# Minibinder variants against a Methanothermobacter 4VR domain protein

Target sequence: MSGLRALIREYRKITDNEIKSETGNGTLMGPRGPLKESIEFRDLLNPSRRYFSAFKEDDKYVSSFRLGHFNIPDIIAGSAAGVSYIGGMNLGRALIKEGLADDTRSLGELMLEHKLGILDVISEEGNGRHLTMDIRVYECIECSGLPNIGRPICFFEAGIIAGALSEILGGRVDAYERRCWTNGYSFCQFDVRARI

Starting binder sequence: GRSVDDFFRLMLKTLQFIMYEYVRDELKKIKDKKEARKYLKDFIKKANELYDELDKIAKKHGNENFLDILKEIKVDLKEQVKELREVVS

The target was a 4-vinyl reductase (4VR) domain-containing protein from Methanothermobacter, and the sequence shown may be a single domain of it. The modelled site was mostly helical, taking in F41, L45, much of the stretch from K60 to L95, residues E113 to L116, and F156. It mixed aromatic and aliphatic side chains with polar and charged ones.

The binder was an 89-residue helical minibinder whose starting version could not be placed reliably on the target. Every statement about binding, like every structure, came from a prediction rather than a measurement. Each step was compared with the parent sequence, meaning the best design up to that point.

## Step 1: F66->S

F66->S, in binder helix 3, was predicted to destabilize the complex. The edit exchanged a large aromatic ring for a small hydroxyl side chain. Neither version had a dependable pose, so contacts could not explain the result, and F66 was retained.

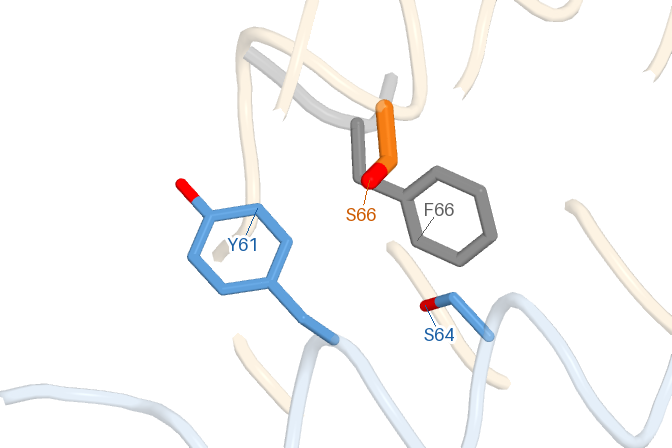
Binder edit F66->S near target Y61 and S64, with the old side chain in gray, the new one in orange and target residues in blue. Only one of the repeated predictions is pictured each time, with dashes for its possible hydrogen bonds; the text goes by what most predictions agree on, which may be fewer bonds.

## Step 2: I57->N

With I57->N in binder helix 2, predicted affinity stayed about the same. The new amide formed hydrogen bonds to target S63 and S64, while the parent sequence offered no reliable pose for comparison. Those bonds came with no clear advantage, and the edit was not carried forward.

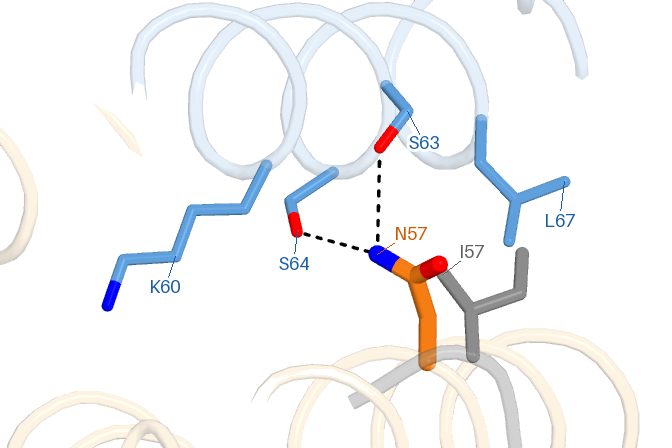
Binder edit I57->N beside target K60, S63, S64 and L67.

## Step 3: R2->I

The modelled interface improved with R2->I, in the binder's N-terminal loop. The binder now took a defined pose, although I2 only grazed target L100, E113 and H114. Such light contact explained little, and removing a long, positively charged side chain may have mattered as much as adding isoleucine. This variant became the parent sequence.

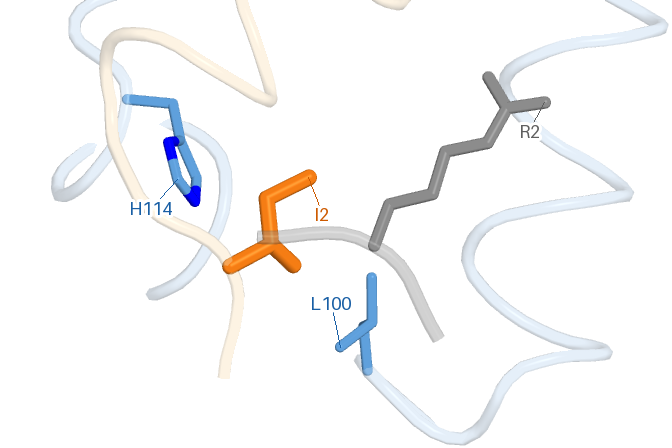
Binder edit R2->I near target L100 and H114, with the old binder superimposed on the new pose.

## Step 4: I57->F

The calculation disfavored I57->F in binder helix 2. Isoleucine had rested against target F41 and L67, whereas the phenylalanine variant could not be positioned with confidence. Both side chains are hydrophobic, so the size or shape of the ring was the likelier problem. I57 stayed.

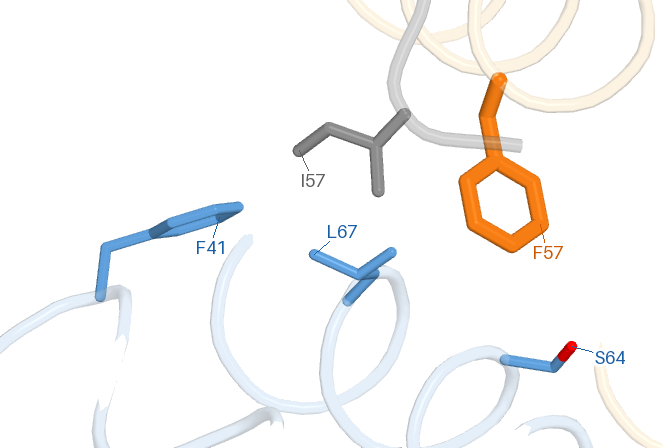
Binder edit I57->F with target F41, S64 and L67.

## Step 5: I18->Q

Predicted affinity increased sharply with I18->Q in binder helix 1. Isoleucine had packed against target V83 and I86. Glutamine kept both contacts, reached G87 and formed a hydrogen bond to N90, although binder M11 lost its contact with target L91.

The gain could have come from the new polar bond or from removing a bulky, beta-branched hydrophobic residue, and this step alone could not separate the two. Q18 entered the parent sequence.

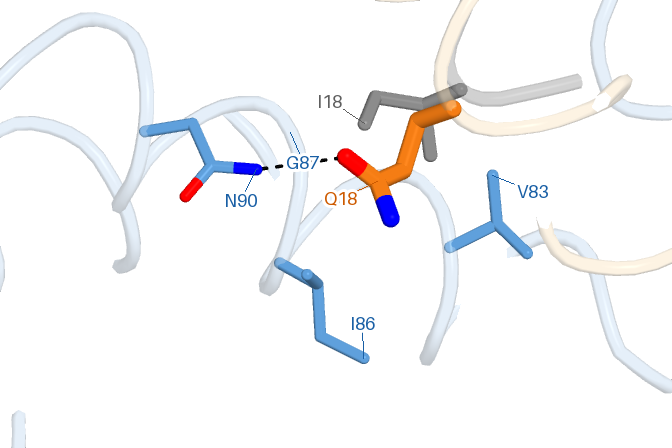
Binder edit I18->Q facing target V83, I86, G87 and N90.

## Step 6: S3->D and F7->V

Together, S3->D in the binder's N-terminal loop and F7->V in helix 1 were expected to reduce affinity greatly. S3 had only brushed target H114, but F7 had lain against L95, H114 and L116. The variant had no reliable pose. Losing the ring was a plausible cause, though the added negative charge could also have contributed. Both edits were dropped.

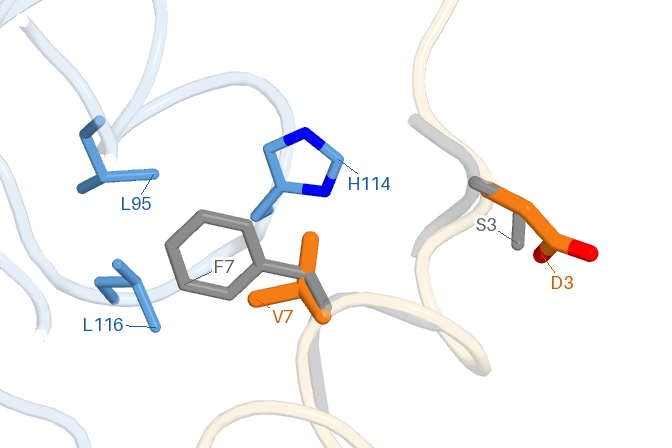
Binder edits F7->V and S3->D near target L95, H114 and L116.

## Step 7: L12->S and Y51->V

The modelled interface deteriorated severely when L12->S in binder helix 1 was combined with Y51->V in helix 2. L12 had packed against target F65, while Y51 had no consistent partner on the target. Afterwards, the binder's placement was uncertain. Serine may have removed useful hydrophobic packing, and valine, a poor helix former, may have unsettled the binder's own fold. Neither edit was tested alone or kept.

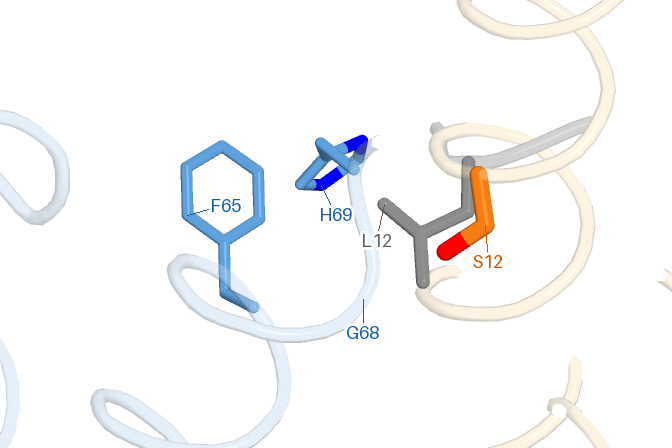
Binder edit L12->S beside target F65, G68 and H69.

## Step 8: L15->W

L15->W, in binder helix 1, was predicted to destabilize the complex strongly. Leucine had sat among target H69, S84 and F156, and no dependable pose emerged with tryptophan. The indole was probably too large for the space these residues enclosed. The parent sequence kept L15.

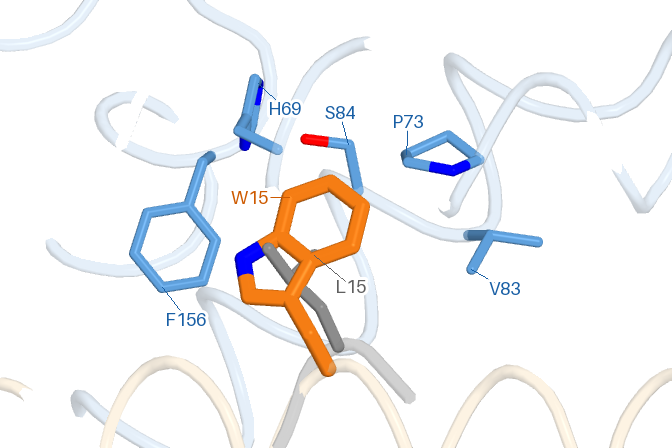
Binder edit L15->W among target H69, P73, V83, S84 and F156.

## Step 9: K46->F

K46->F in binder helix 2 was heavily disfavored by the calculation. Lysine had leaned on target I75, whereas phenylalanine met N71 in a shifted pose. Binder M19 gained contact with target N71, and binder Y22 with target I72 and D74. However, binder F8 and L12 both left target F65, and binder M11 left target L116.

The shift seemed to trade valuable hydrophobic packing along helix 1 for less useful contacts. The edit was discarded.

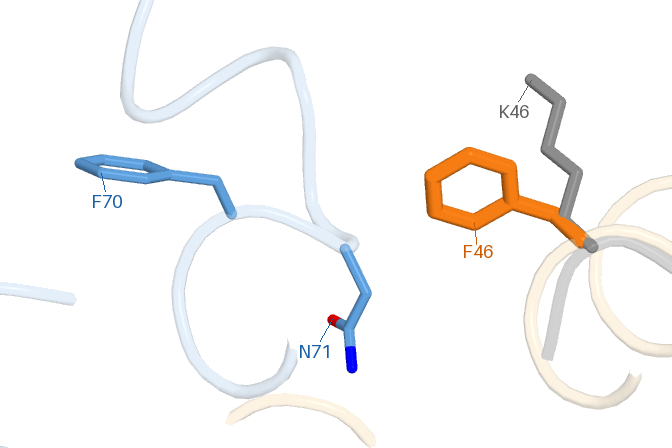
Binder edit K46->F near target F70 and N71, with the old binder overlaid on the new pose.

## Step 10: Q18->M

Predicted affinity decreased steeply with Q18->M in binder helix 1. Methionine still touched target I86 and G87 but lacked glutamine's contact with V83 and its hydrogen bond to N90. Like isoleucine before it, this sizeable nonpolar side chain appeared poorly suited to the position. Q18 remained.

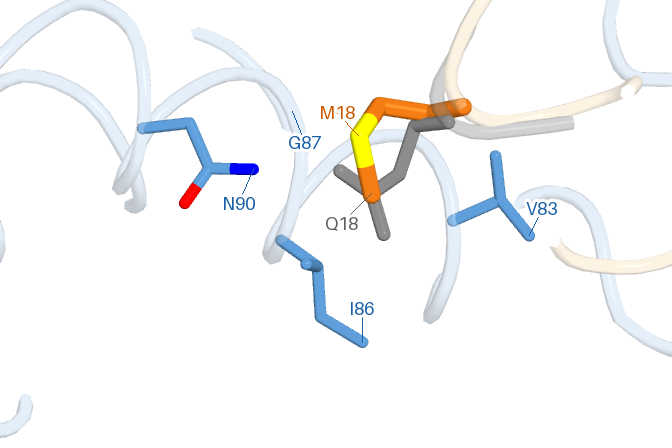
Binder edit Q18->M with target V83, I86, G87 and N90.

## Step 11: F43->L

F43->L, in binder helix 2, was expected to reduce affinity. The ring had packed against target I75, and leucine contacted I76 instead. Binder M19 exchanged target I75 for P73 and V83, binder Y22 reached target A77, and binder I57 lost target F41. The new contacts apparently did not make up for the poorer coverage of I75 and F41, and F43 was retained.

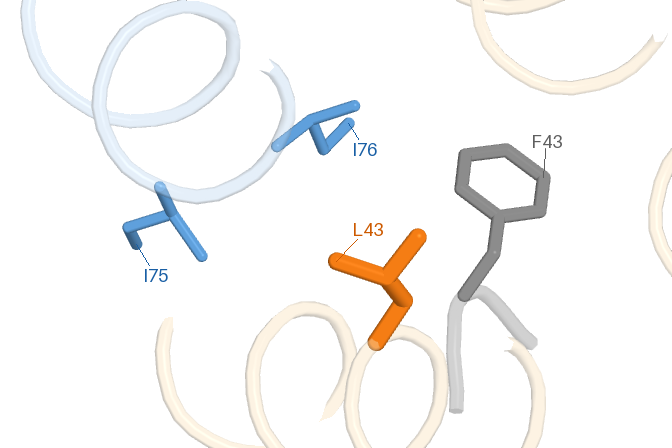
Binder edit F43->L beside target I75 and I76.

## Step 12: T14->Q and L50->E

The pairing of T14->Q in binder helix 1 with L50->E in helix 2 was predicted to destabilize the complex. Position 14 still touched target G87, and position 50 still touched N71 and I75. Binder F43 and A47 even gained contacts with target I76 and I75, respectively, so the contacts did not account for the result.

Glutamate may have been unfavorable near target D74, or glutamine too large opposite G87. Neither edit went forward.

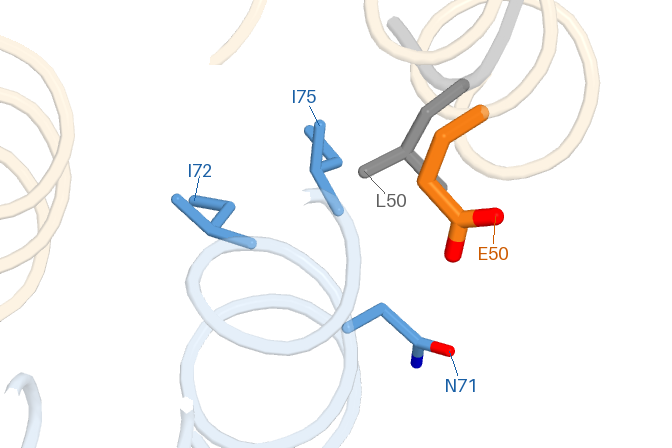
Binder edit L50->E near target N71, I72 and I75.

## Step 13: N65->L

The calculation strongly favored N65->L in binder helix 3. Asparagine had made no persistent contact with the target, whereas leucine packed against K60 and Y61. An aromatic ring and the hydrocarbon stem of a lysine both offer nonpolar surface, which probably suited leucine.

Elsewhere, binder V4, F8 and M11 gained contacts with target K115, I141 and L91, respectively, while F8 lost target S64. Part of the benefit may therefore have come from better seating of helix 1. L65 joined the parent sequence.

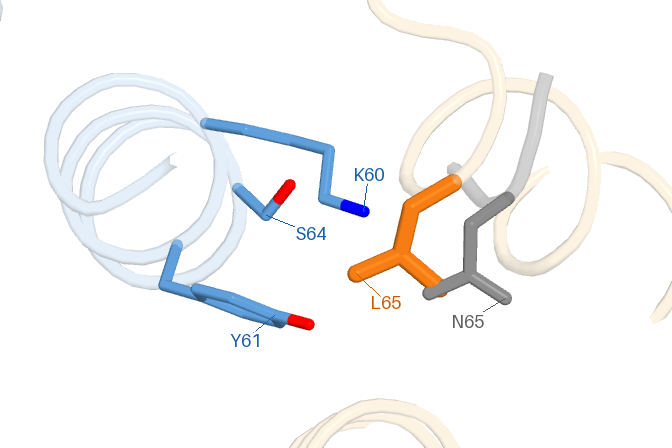
Binder edit N65->L with target K60, Y61 and S64.

## Step 14: F7->N

With F7->N in binder helix 1, the modelled interface deteriorated. Phenylalanine had spanned target L95, H114 and L116, but asparagine kept only H114. Binder N63 also lost a hydrogen bond to the backbone of target K60. The two target leucines seemed to need a large hydrophobic partner, consistent with the earlier pair that included F7->V. F7 was kept.

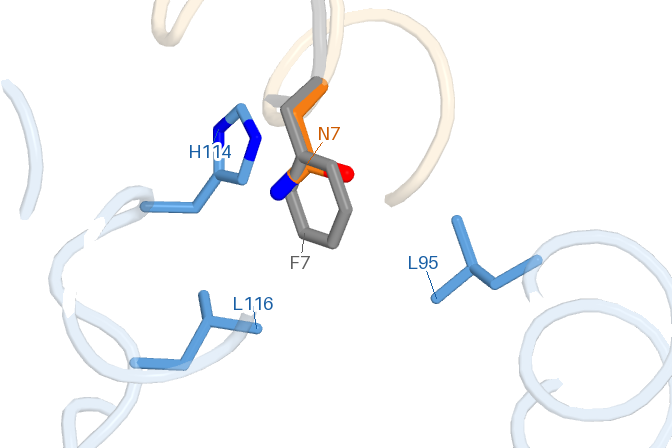
Binder edit F7->N facing target L95, H114 and L116.

## Step 15: Q18->A

Q18->A in binder helix 1 left predicted affinity essentially unchanged. Alanine only skimmed target V83 and G87, giving up the contact with I86 and the hydrogen bond to N90. Binder F7 gained target L110 and binder T14 gained target L91, while the salt bridge from binder D5 to target K60 disappeared.

The bond to N90 was thus dispensable in the model. Since glutamine and alanine both fared much better than isoleucine and methionine, avoiding hydrophobic bulk here probably mattered more. The parent sequence retained Q18.

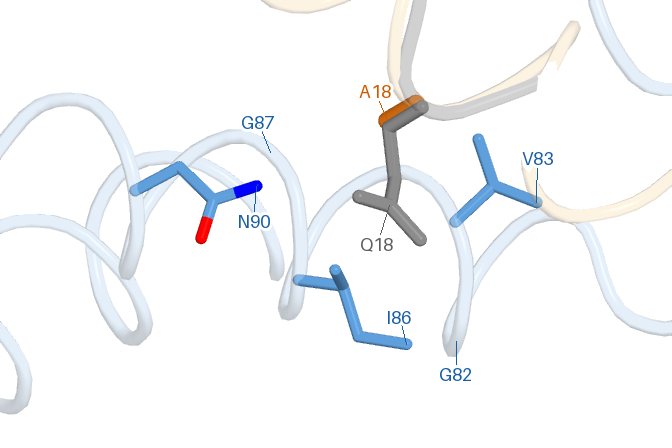
Binder edit Q18->A near target G82, V83, I86, G87 and N90.

## Step 16: K46->R

The calculation was about neutral on K46->R in binder helix 2. Lysine by now made only marginal contact with target I75, and arginine formed a hydrogen bond to that residue's backbone. Binder Y51 and L65 gained contacts with target I75 and S64, respectively, but binder N63 lost its bond to the backbone of target K60. A flexible, positively charged replacement seemed tolerable where phenylalanine had not been. K46 stayed.

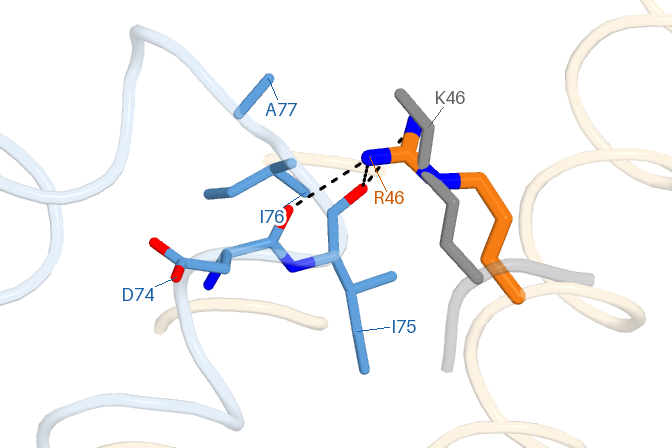
Binder edit K46->R beside target D74, I75, I76 and A77.

## Step 17: M19->V and L50->K

M19->V in binder helix 1 and L50->K in helix 2 were together expected to enhance affinity. Valine preserved methionine's packing against target I72 and I76. At position 50, leucine had touched target I72 and I75, whereas lysine lay along N71 and I75, hydrogen-bonded to N71 and formed a salt bridge with D74. Binder Q16 picked up target I72, and binder A47 and Y51 reached target I75.

Charge pairing with D74 was a plausible explanation and fitted the poorer result of the pair containing L50->E. Neither edit was isolated, however, so the gain belonged to the combination. Both were carried forward.

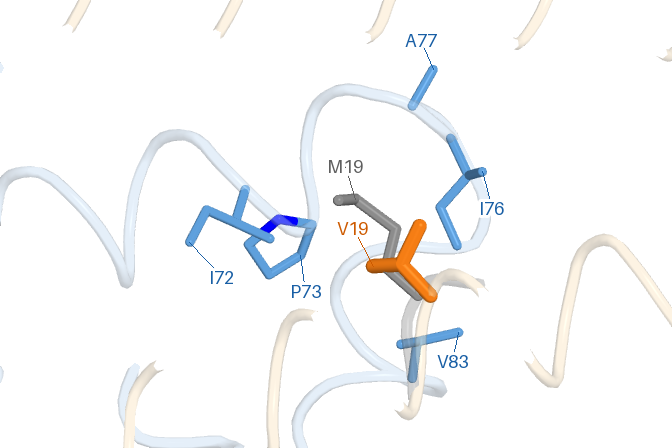
Binder edit M19->V among target I72, P73, I76, A77 and V83.

## Step 18: H61->R

H61->R, in binder helix 2, made no appreciable difference to the modelled interface. Histidine had rested on target F41, and arginine rested on L45 instead. One contact apparently substituted for the other, and the edit was not adopted.

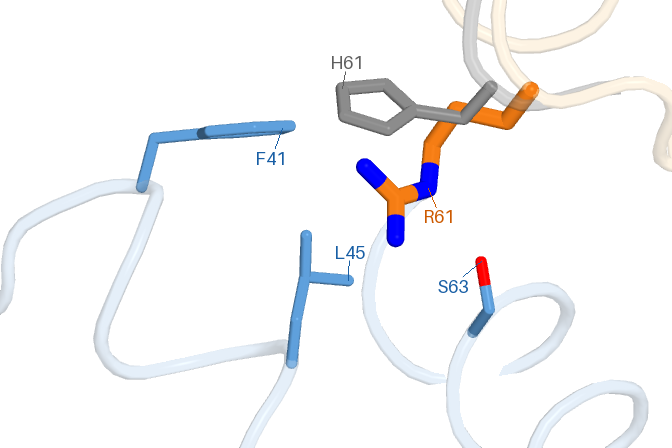
Binder edit H61->R near target F41, L45 and S63.

## The design with R2->I, I18->Q, M19->V, L50->K and N65->L

The best design overall was the one from step 17. The calculation favored it far above the start, and its interface was predicted with confidence.

Final binder sequence: GISVDDFFRLMLKTLQFQVYEYVRDELKKIKDKKEARKYLKDFIKKANEKYDELDKIAKKHGNELFLDILKEIKVDLKEQVKELREVVS

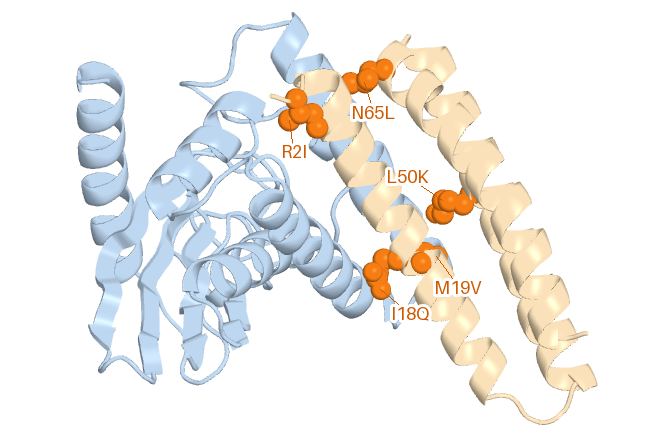
The whole final complex, with the target in pale blue, the binder in pale orange and side chains that differ from the start as orange spheres.

The predictions favored a binder whose helix 1 carried a broad hydrophobic face. Aromatic F7 covered target L95, H114 and L116, while binder F8, M11 and L12 gathered around target F65. Binder L15 fitted against target H69, S84 and F156, and binder V19 and Y22 continued the packing to target I76. Position 18 was an exception on this face, where glutamine or alanine was preferred.

On the other helices, the calculation favored binder F43 against target I75, binder I57 against target F41 and L67, and leucine at position 65 against target K60 and Y61. Lysine at position 50, near target N71 and D74, was favored in combination with valine at 19. Binder positions 46 and 61 accepted arginine without benefit.

The predictions argued against extra aromatic bulk at binder positions 15, 46 and 57, sizeable hydrophobic residues at 18, and smaller replacements for the phenylalanines at 7, 43 and 66. Serine at 12 and glutamate at 50 also looked unfavorable, though each was tested only as part of a pair.